# Designing a nanobody against the PpiC domain of SurA

A loop tyrosine, flanked in sequence by two acidic residues, offers a binder both an aromatic ring and hydrogen-bonding groups. It belongs to our target, the PpiC domain of the chaperone SurA from Pseudoalteromonas translucida.

Target sequence: TTETRSRHILIKPSIILSEEKARSMLAGFVKDLRADKADFAKLAKEYSEDPGSALKGGEYDWADPTSYVPAFRDTLLSLKQNEISEPFRSQFGWHIVQLLD

Starting nanobody: QVQLVESGGGLVQAGGSLRLSCAASGFTDSINAMAWFRRAPGKEREFVAAIRFILGALYYADSVKGRFTISRDHAKNTVSLQMNSLRPEDTAVYYCAAIVGSSVYVRRPESYDYWGQGTRVTVSA

Predicted starting complex, target first:
Amino acid sequence: TTETRSRHILIKPSIILSEEKARSMLAGFVKDLRADKADFAKLAKEYSEDPGSALKGGEYDWADPTSYVPAFRDTLLSLKQNEISEPFRSQFGWHIVQLLD
Amino acid sequence: QVQLVESGGGLVQAGGSLRLSCAASGFTDSINAMAWFRRAPGKEREFVAAIRFILGALYYADSVKGRFTISRDHAKNTVSLQMNSLRPEDTAVYYCAAIVGSSVYVRRPESYDYWGQGTRVTVSA
Repeated sequence: TTETRSRHILIKPSIILSEEKARSMLAGFVKDLRADKADFAKLAKEYSEDPGSALKGGEYDWADPTSYVPAFRDTLLSLKQNEISEPFRSQFGWHIVQLLD
Repeated sequence: QVQLVESGGGLVQAGGSLRLSCAASGFTDSINAMAWFRRAPGKEREFVAAIRFILGALYYADSVKGRFTISRDHAKNTVSLQMNSLRPEDTAVYYCAAIVGSSVYVRRPESYDYWGQGTRVTVSA
């Protein structure tokens, strides 16, 4: 079984935050992260709406990636080590994810 | 406050099956993950299985992979452990646990904020 270690940021659309705005916020984070002008863990602590991981920098320990929801699984499996995804949608909202291992 | 109550333990022959349930009550909207741990006589508490509520990540100890399945019924605030192909080595008190805060490490008992009283499973040869 191949396990992965990852971190992610979740932004949930709501009555006050549109789908487009949620996606564009994450796209902005990706741009800054790829330019080494932001810190993933700090962004997760400040902005991520996944309470199970946000205060720990968005990190999920080693897990079988096939157990994740399809959009997250497929995105994570497409990444190279340390690569940060483009924004993608799941039933929980919009995400970016970084493959750590 | 969160209260966790396990049920479904009992005596079963080797090769048999049991289903454990853990019902959560209290401030359950704050729960981020739930897990099963077990303690065999004379041994330390060991991790069995966990489920994260966001993204649905599932975690299993190597000793139970393929035999045990953790699942969640969100509507009833219940997490279940289906235990198939039971062995005498599975004999233990099984504890339900819940994480309310953030944690990276769902396999570690130190990550868990709330614990149930346990339900006994005995697997006879």

Numbering runs sequentially along each chain, with no antibody scheme, making that tyrosine target Y60. Every structure and outcome here comes from computation, not measurement. Each candidate is built from, and compared with, the best design so far, called the reference.

## R52K

Binder R52, in CDR2, rests against target Y60. What happens if lysine supplies the positive charge instead?

The mutation is predicted to be strongly deleterious, and no reliable binding mode emerges. Arginine's reach or its flat guanidinium group, well suited to aromatic rings, probably matters beyond charge.

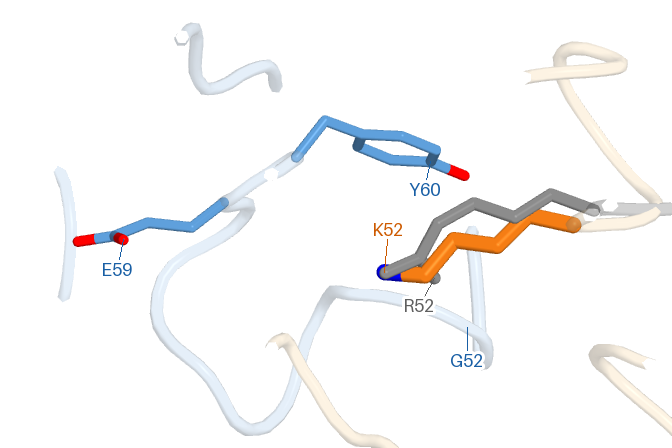
R52K beside target G52, E59 and Y60, with the old side chain gray, the new one orange and target residues blue. Dashes in these pictures mark polar contacts in a single prediction; a bond that most other predictions lack is treated as absent in the text.

## L58V

Binder L58 touches target S67 and hydrogen-bonds to it through its backbone. How does the shorter valine fare?

It is predicted to be neutral, so the reference stands. Both contacts survive, suggesting that they depend little on side-chain length, although a salt bridge from binder K65 to target E3 disappears.

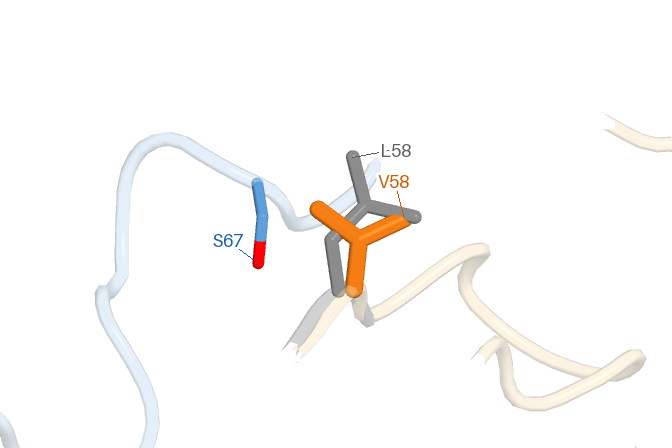
L58V next to target S67.

## S102F

In CDR3, binder S102 hydrogen-bonds to the backbone of target P51 and L55 and nestles against target S53, L55 and K56. What does phenylalanine do here?

Its effect is predicted to be severely deleterious, leaving the nanobody's placement uncertain. The ring lacks serine's hydroxyl and may crowd the target loop.

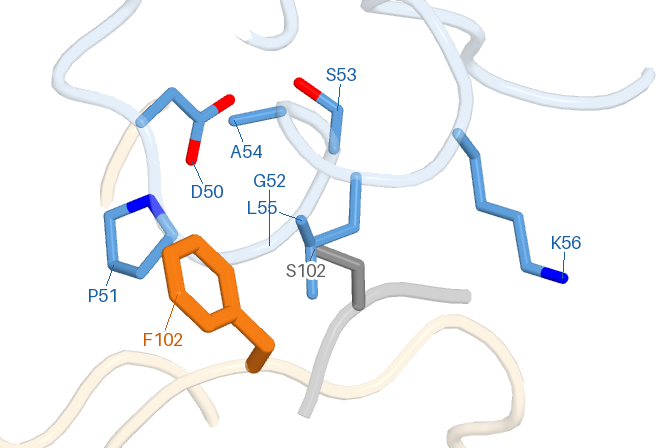
S102F against the target stretch from D50 to K56.

## N32R/S102T

Binder N32, in CDR1, lies against target P51 and G52, on the loop that binder S102 holds. What if they become arginine and threonine, respectively?

The pair is predicted to be strongly deleterious and yields no convincing complex. Arginine's bulk or threonine's extra methyl could be responsible, but their effects cannot be separated.

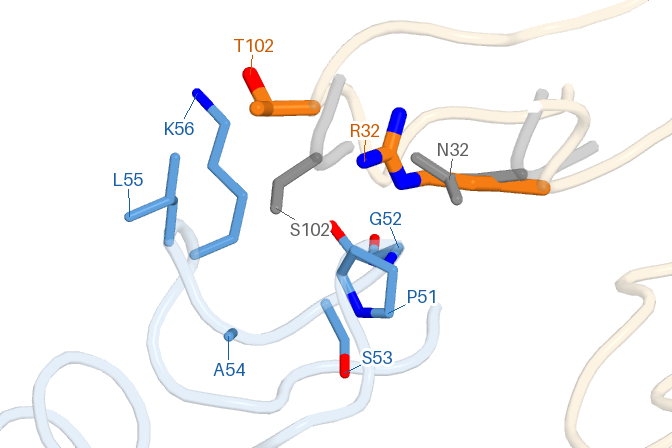
N32R/S102T with target residues P51 through K56.

## R52G/A57P

Binder R52 meets target Y60, while binder A57 meets target Y68. What follows from putting glycine at the first position and proline at the second?

Together they are predicted to be highly deleterious. The proline touches both tyrosines, but the glycine makes no lasting contact. Binder I54 and L55 also lose target F92, and binder V104 loses its backbone hydrogen bond with target D61. Both loops seem disturbed, though this candidate alone cannot tell us by which mutation.

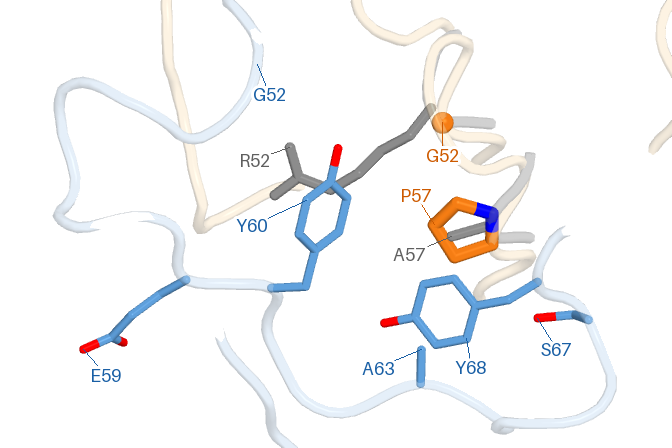
R52G/A57P near target Y60, S67 and Y68.

## R52M

Methionine is long, flexible and uncharged. How does it compare with binder R52 against target Y60?

This exchange is predicted to be strongly deleterious, with no dependable docking. A hydrophobic chain apparently cannot replace arginine's polar, planar tip.

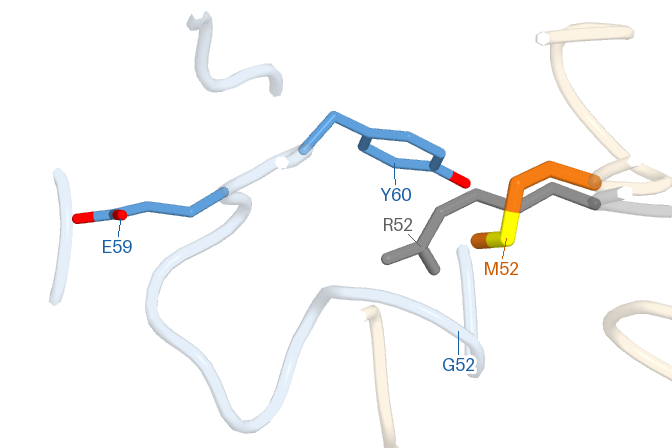
R52M alongside target G52, E59 and Y60.

## I99L

Binder I99, in CDR3, has no persistent contact with the target. Does changing it to its isomer leucine matter?

The mutation is predicted to be beneficial, and this candidate becomes the reference. Leucine makes no stable target contact either, so the contacts do not explain the gain.

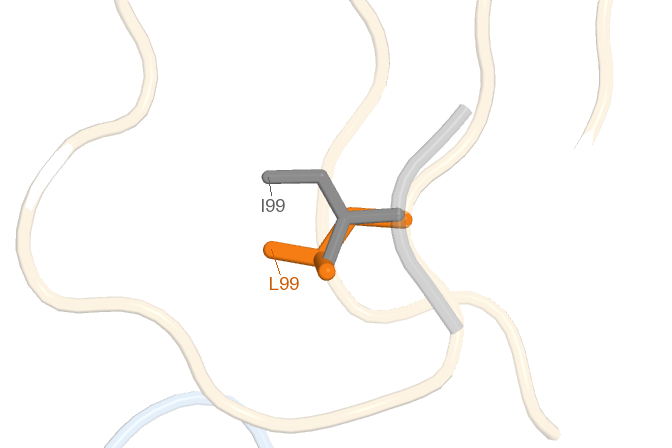
I99L, with no target residue near enough to draw.

## L55S/A57I

Binder L55 sits among target H8, Y60, Y68, F72 and F92, its backbone bonded to that of target V69. Binder A57 touches target Y68. What comes of serine at 55 and isoleucine at 57?

The combination is predicted to be severely deleterious, and the complex cannot be placed reliably. Taking leucine from an aromatic pocket is a plausible cause, but isoleucine may contribute.

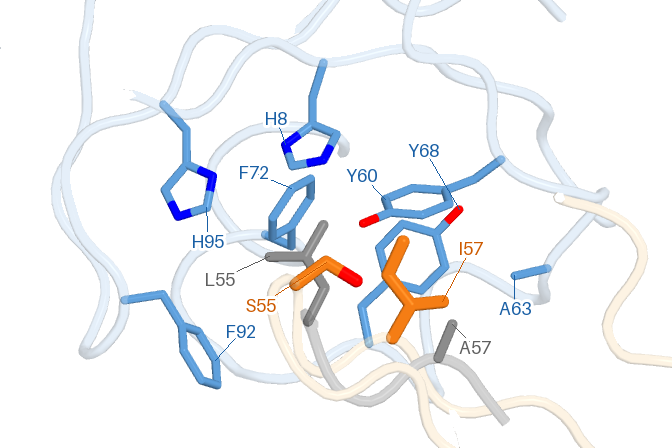
L55S/A57I among target H8, Y60, Y68, F72 and F92.

## S103Y

Binder S103 shares a main-chain hydrogen bond with target G52. What changes when its side chain becomes tyrosine?

Tyrosine is predicted to be strongly deleterious. It keeps that bond and adds packing against target G52, but binder V104 loses its backbone bond to target D61. Accommodating the ring may pull the neighboring backbone out of position.

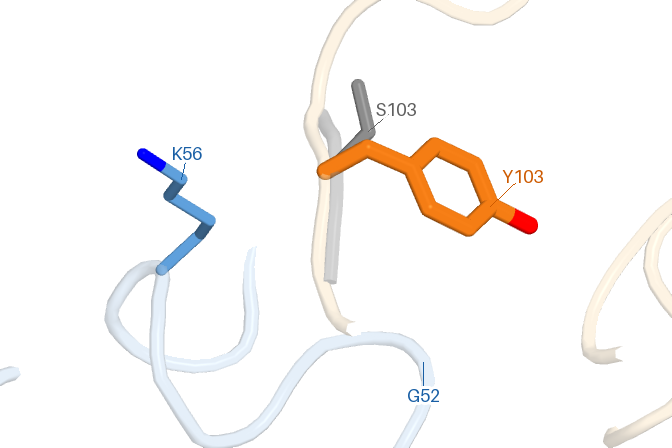
S103Y near target G52 and K56.

## L55W

Binder L55 occupies the pocket lined by target H8, Y60, Y68, F72 and F92. How does tryptophan fare among these rings?

It is predicted to be highly deleterious, with no credible bound arrangement. The pocket probably limits size and shape, even for a hydrophobic side chain.

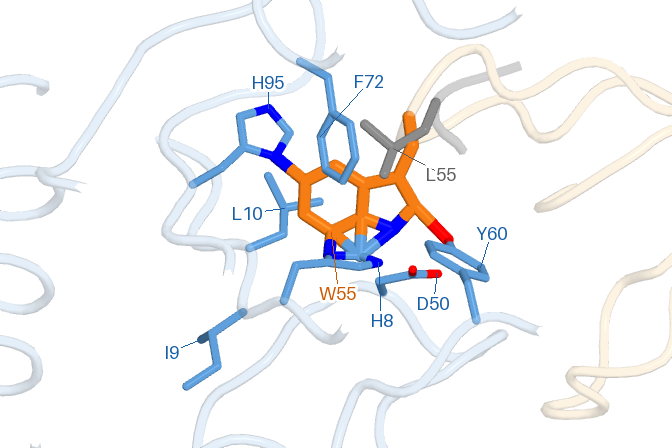
L55W with target H8, L10, Y60, F72 and H95.

## R52S

In the current reference, binder R52 touches target Y60 and also hydrogen-bonds to the backbone of target G52. What about a small, polar serine?

The substitution is predicted to be strongly deleterious and leaves the binding mode unresolved. Serine is probably too short, and the lysine and methionine results suggest that length alone is insufficient too.

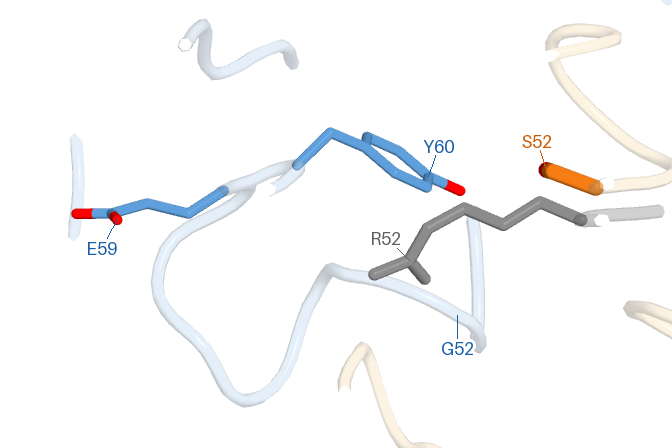
R52S beside target G52, E59 and Y60.

## G101D

Binder G101 only grazes target P51 and G52. What is the effect of aspartate there?

Aspartate is predicted to be deleterious. The same faint contacts remain and offer no explanation, though CDR3 may prefer glycine's backbone freedom.

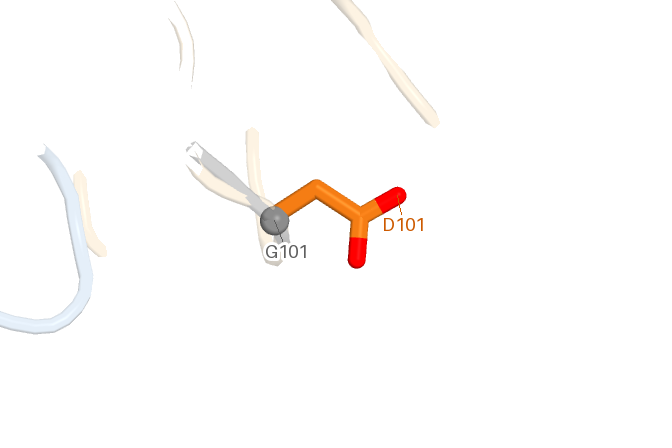
G101D, with no target residue within drawing range.

## V104H

Binder V104 lies against target K56, E59 and D61, pairing its backbone with the last. How does histidine suit these charged neighbors?

The change is predicted to be severely deleterious, and no trustworthy complex forms. The larger ring may keep the two backbones from approaching.

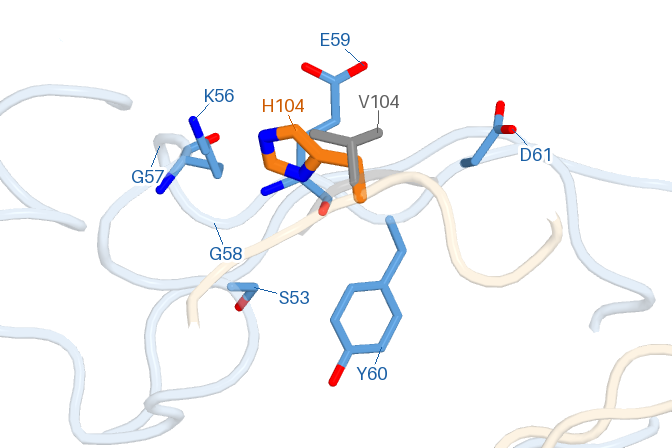
V104H laid onto the earlier design's pose, near target K56, E59 and D61.

## S102Y

Binder S102 still bonds to the backbone of target P51 and L55. What happens with tyrosine, which also carries a hydroxyl?

This mutation is predicted to be strongly deleterious, with no well-defined placement. As with phenylalanine, bulk is the likely problem, and the hydroxyl probably sits too far out to replace serine's.

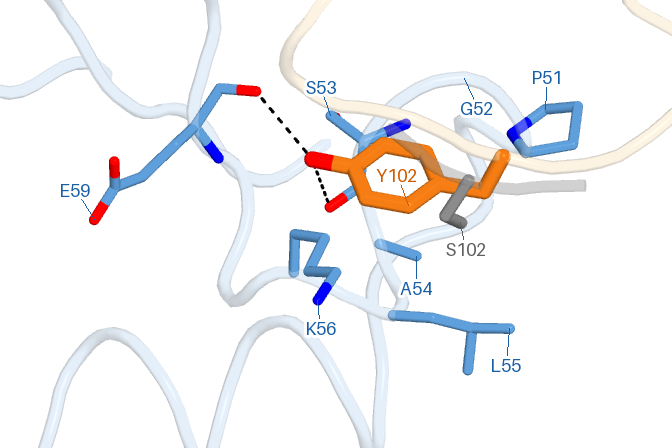
S102Y by target P51 through K56, and E59.

## Y59K

Binder Y59 leans on target A63, close in sequence to the acidic target D61. What does lysine bring?

Lysine is predicted to be highly deleterious, leaving the nanobody without a clear orientation. This patch may need a broad ring more than a positive charge.

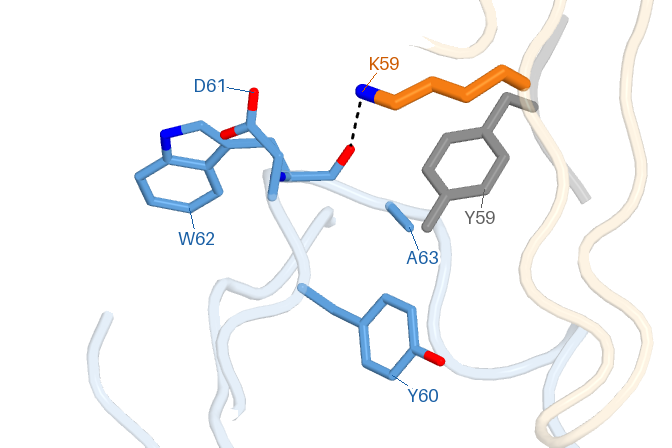
Y59K with target Y60, D61, W62 and A63.

## A57P

Binder A57 contacts target Y68. What does proline do when introduced alone?

It is predicted to be beneficial and joins I99L in the reference. Proline reaches target Y60 as well as Y68, and its ring may also stiffen CDR2. This points to R52G as the liability in R52G/A57P, although that candidate lacks I99L.

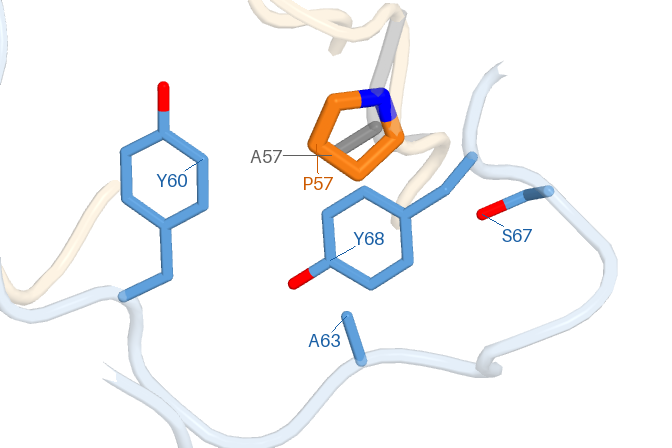
A57P near target Y60, A63, S67 and Y68.

## G56K/V104P

Binder G56 just brushes target S67, while binder V104 contacts target K56, E59 and D61. What results from lysine at 56 and proline at 104?

The pair is predicted to be beneficial and is carried forward. The new lysine lies against target V69 and F92, presumably using its hydrocarbon stem. The proline stops packing against target D61 but keeps the backbone bond and the other contacts, perhaps steadying CDR3. Meanwhile, binder P57 loses target Y60, and binder K65 loses its salt bridge to target E3. Neither mutation can be credited alone.

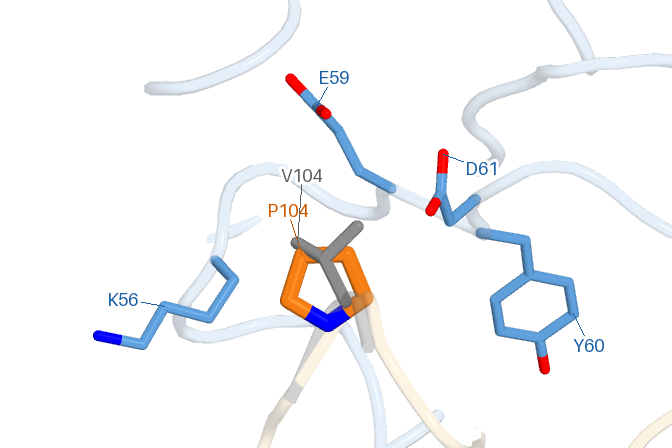
V104P against target K56, E59, Y60 and D61.

## G56K/A57P/I99L/V104P

This is the best design overall. Relative to the start, its mutations together are predicted to be strongly beneficial, and its interface is modelled with confidence.

Final nanobody: QVQLVESGGGLVQAGGSLRLSCAASGFTDSINAMAWFRRAPGKEREFVAAIRFILKPLYYADSVKGRFTISRDHAKNTVSLQMNSLRPEDTAVYYCAALVGSSPYVRRPESYDYWGQGTRVTVSA

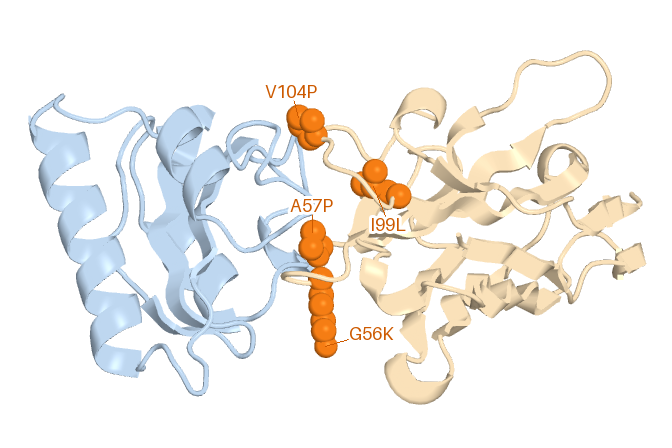
The whole final complex, with the target pale blue, the binder pale orange and the mutated side chains as orange spheres.

## What does this target want from a binder?

In CDR2, the predictions favor leucine at binder position 55, within the pocket of target H8, Y60, Y68, F72, F92 and H95. Around it, they favor arginine at 52 against target Y60 and G52, proline at 57 against target Y68, and tyrosine at 59 against target A63. Binder I54 contacts target D50, Y60 and F92 but is untested, while position 58 accepts leucine or valine.

In CDR3, they favor compact residues, apparently so that hydrogen bonds can reach the target backbone: serine at 102 and 103, and valine or proline at 104, with glycine preceding them at 101. Leucine is preferred at 99 despite making no steady contact. Lysine at binder position 56 and proline at 104 are supported only as a pair.

The predictions argue against replacing binder R52, putting tryptophan at 55, introducing lysine at 59 or aspartate at 101, and placing aromatic rings at 102 through 104.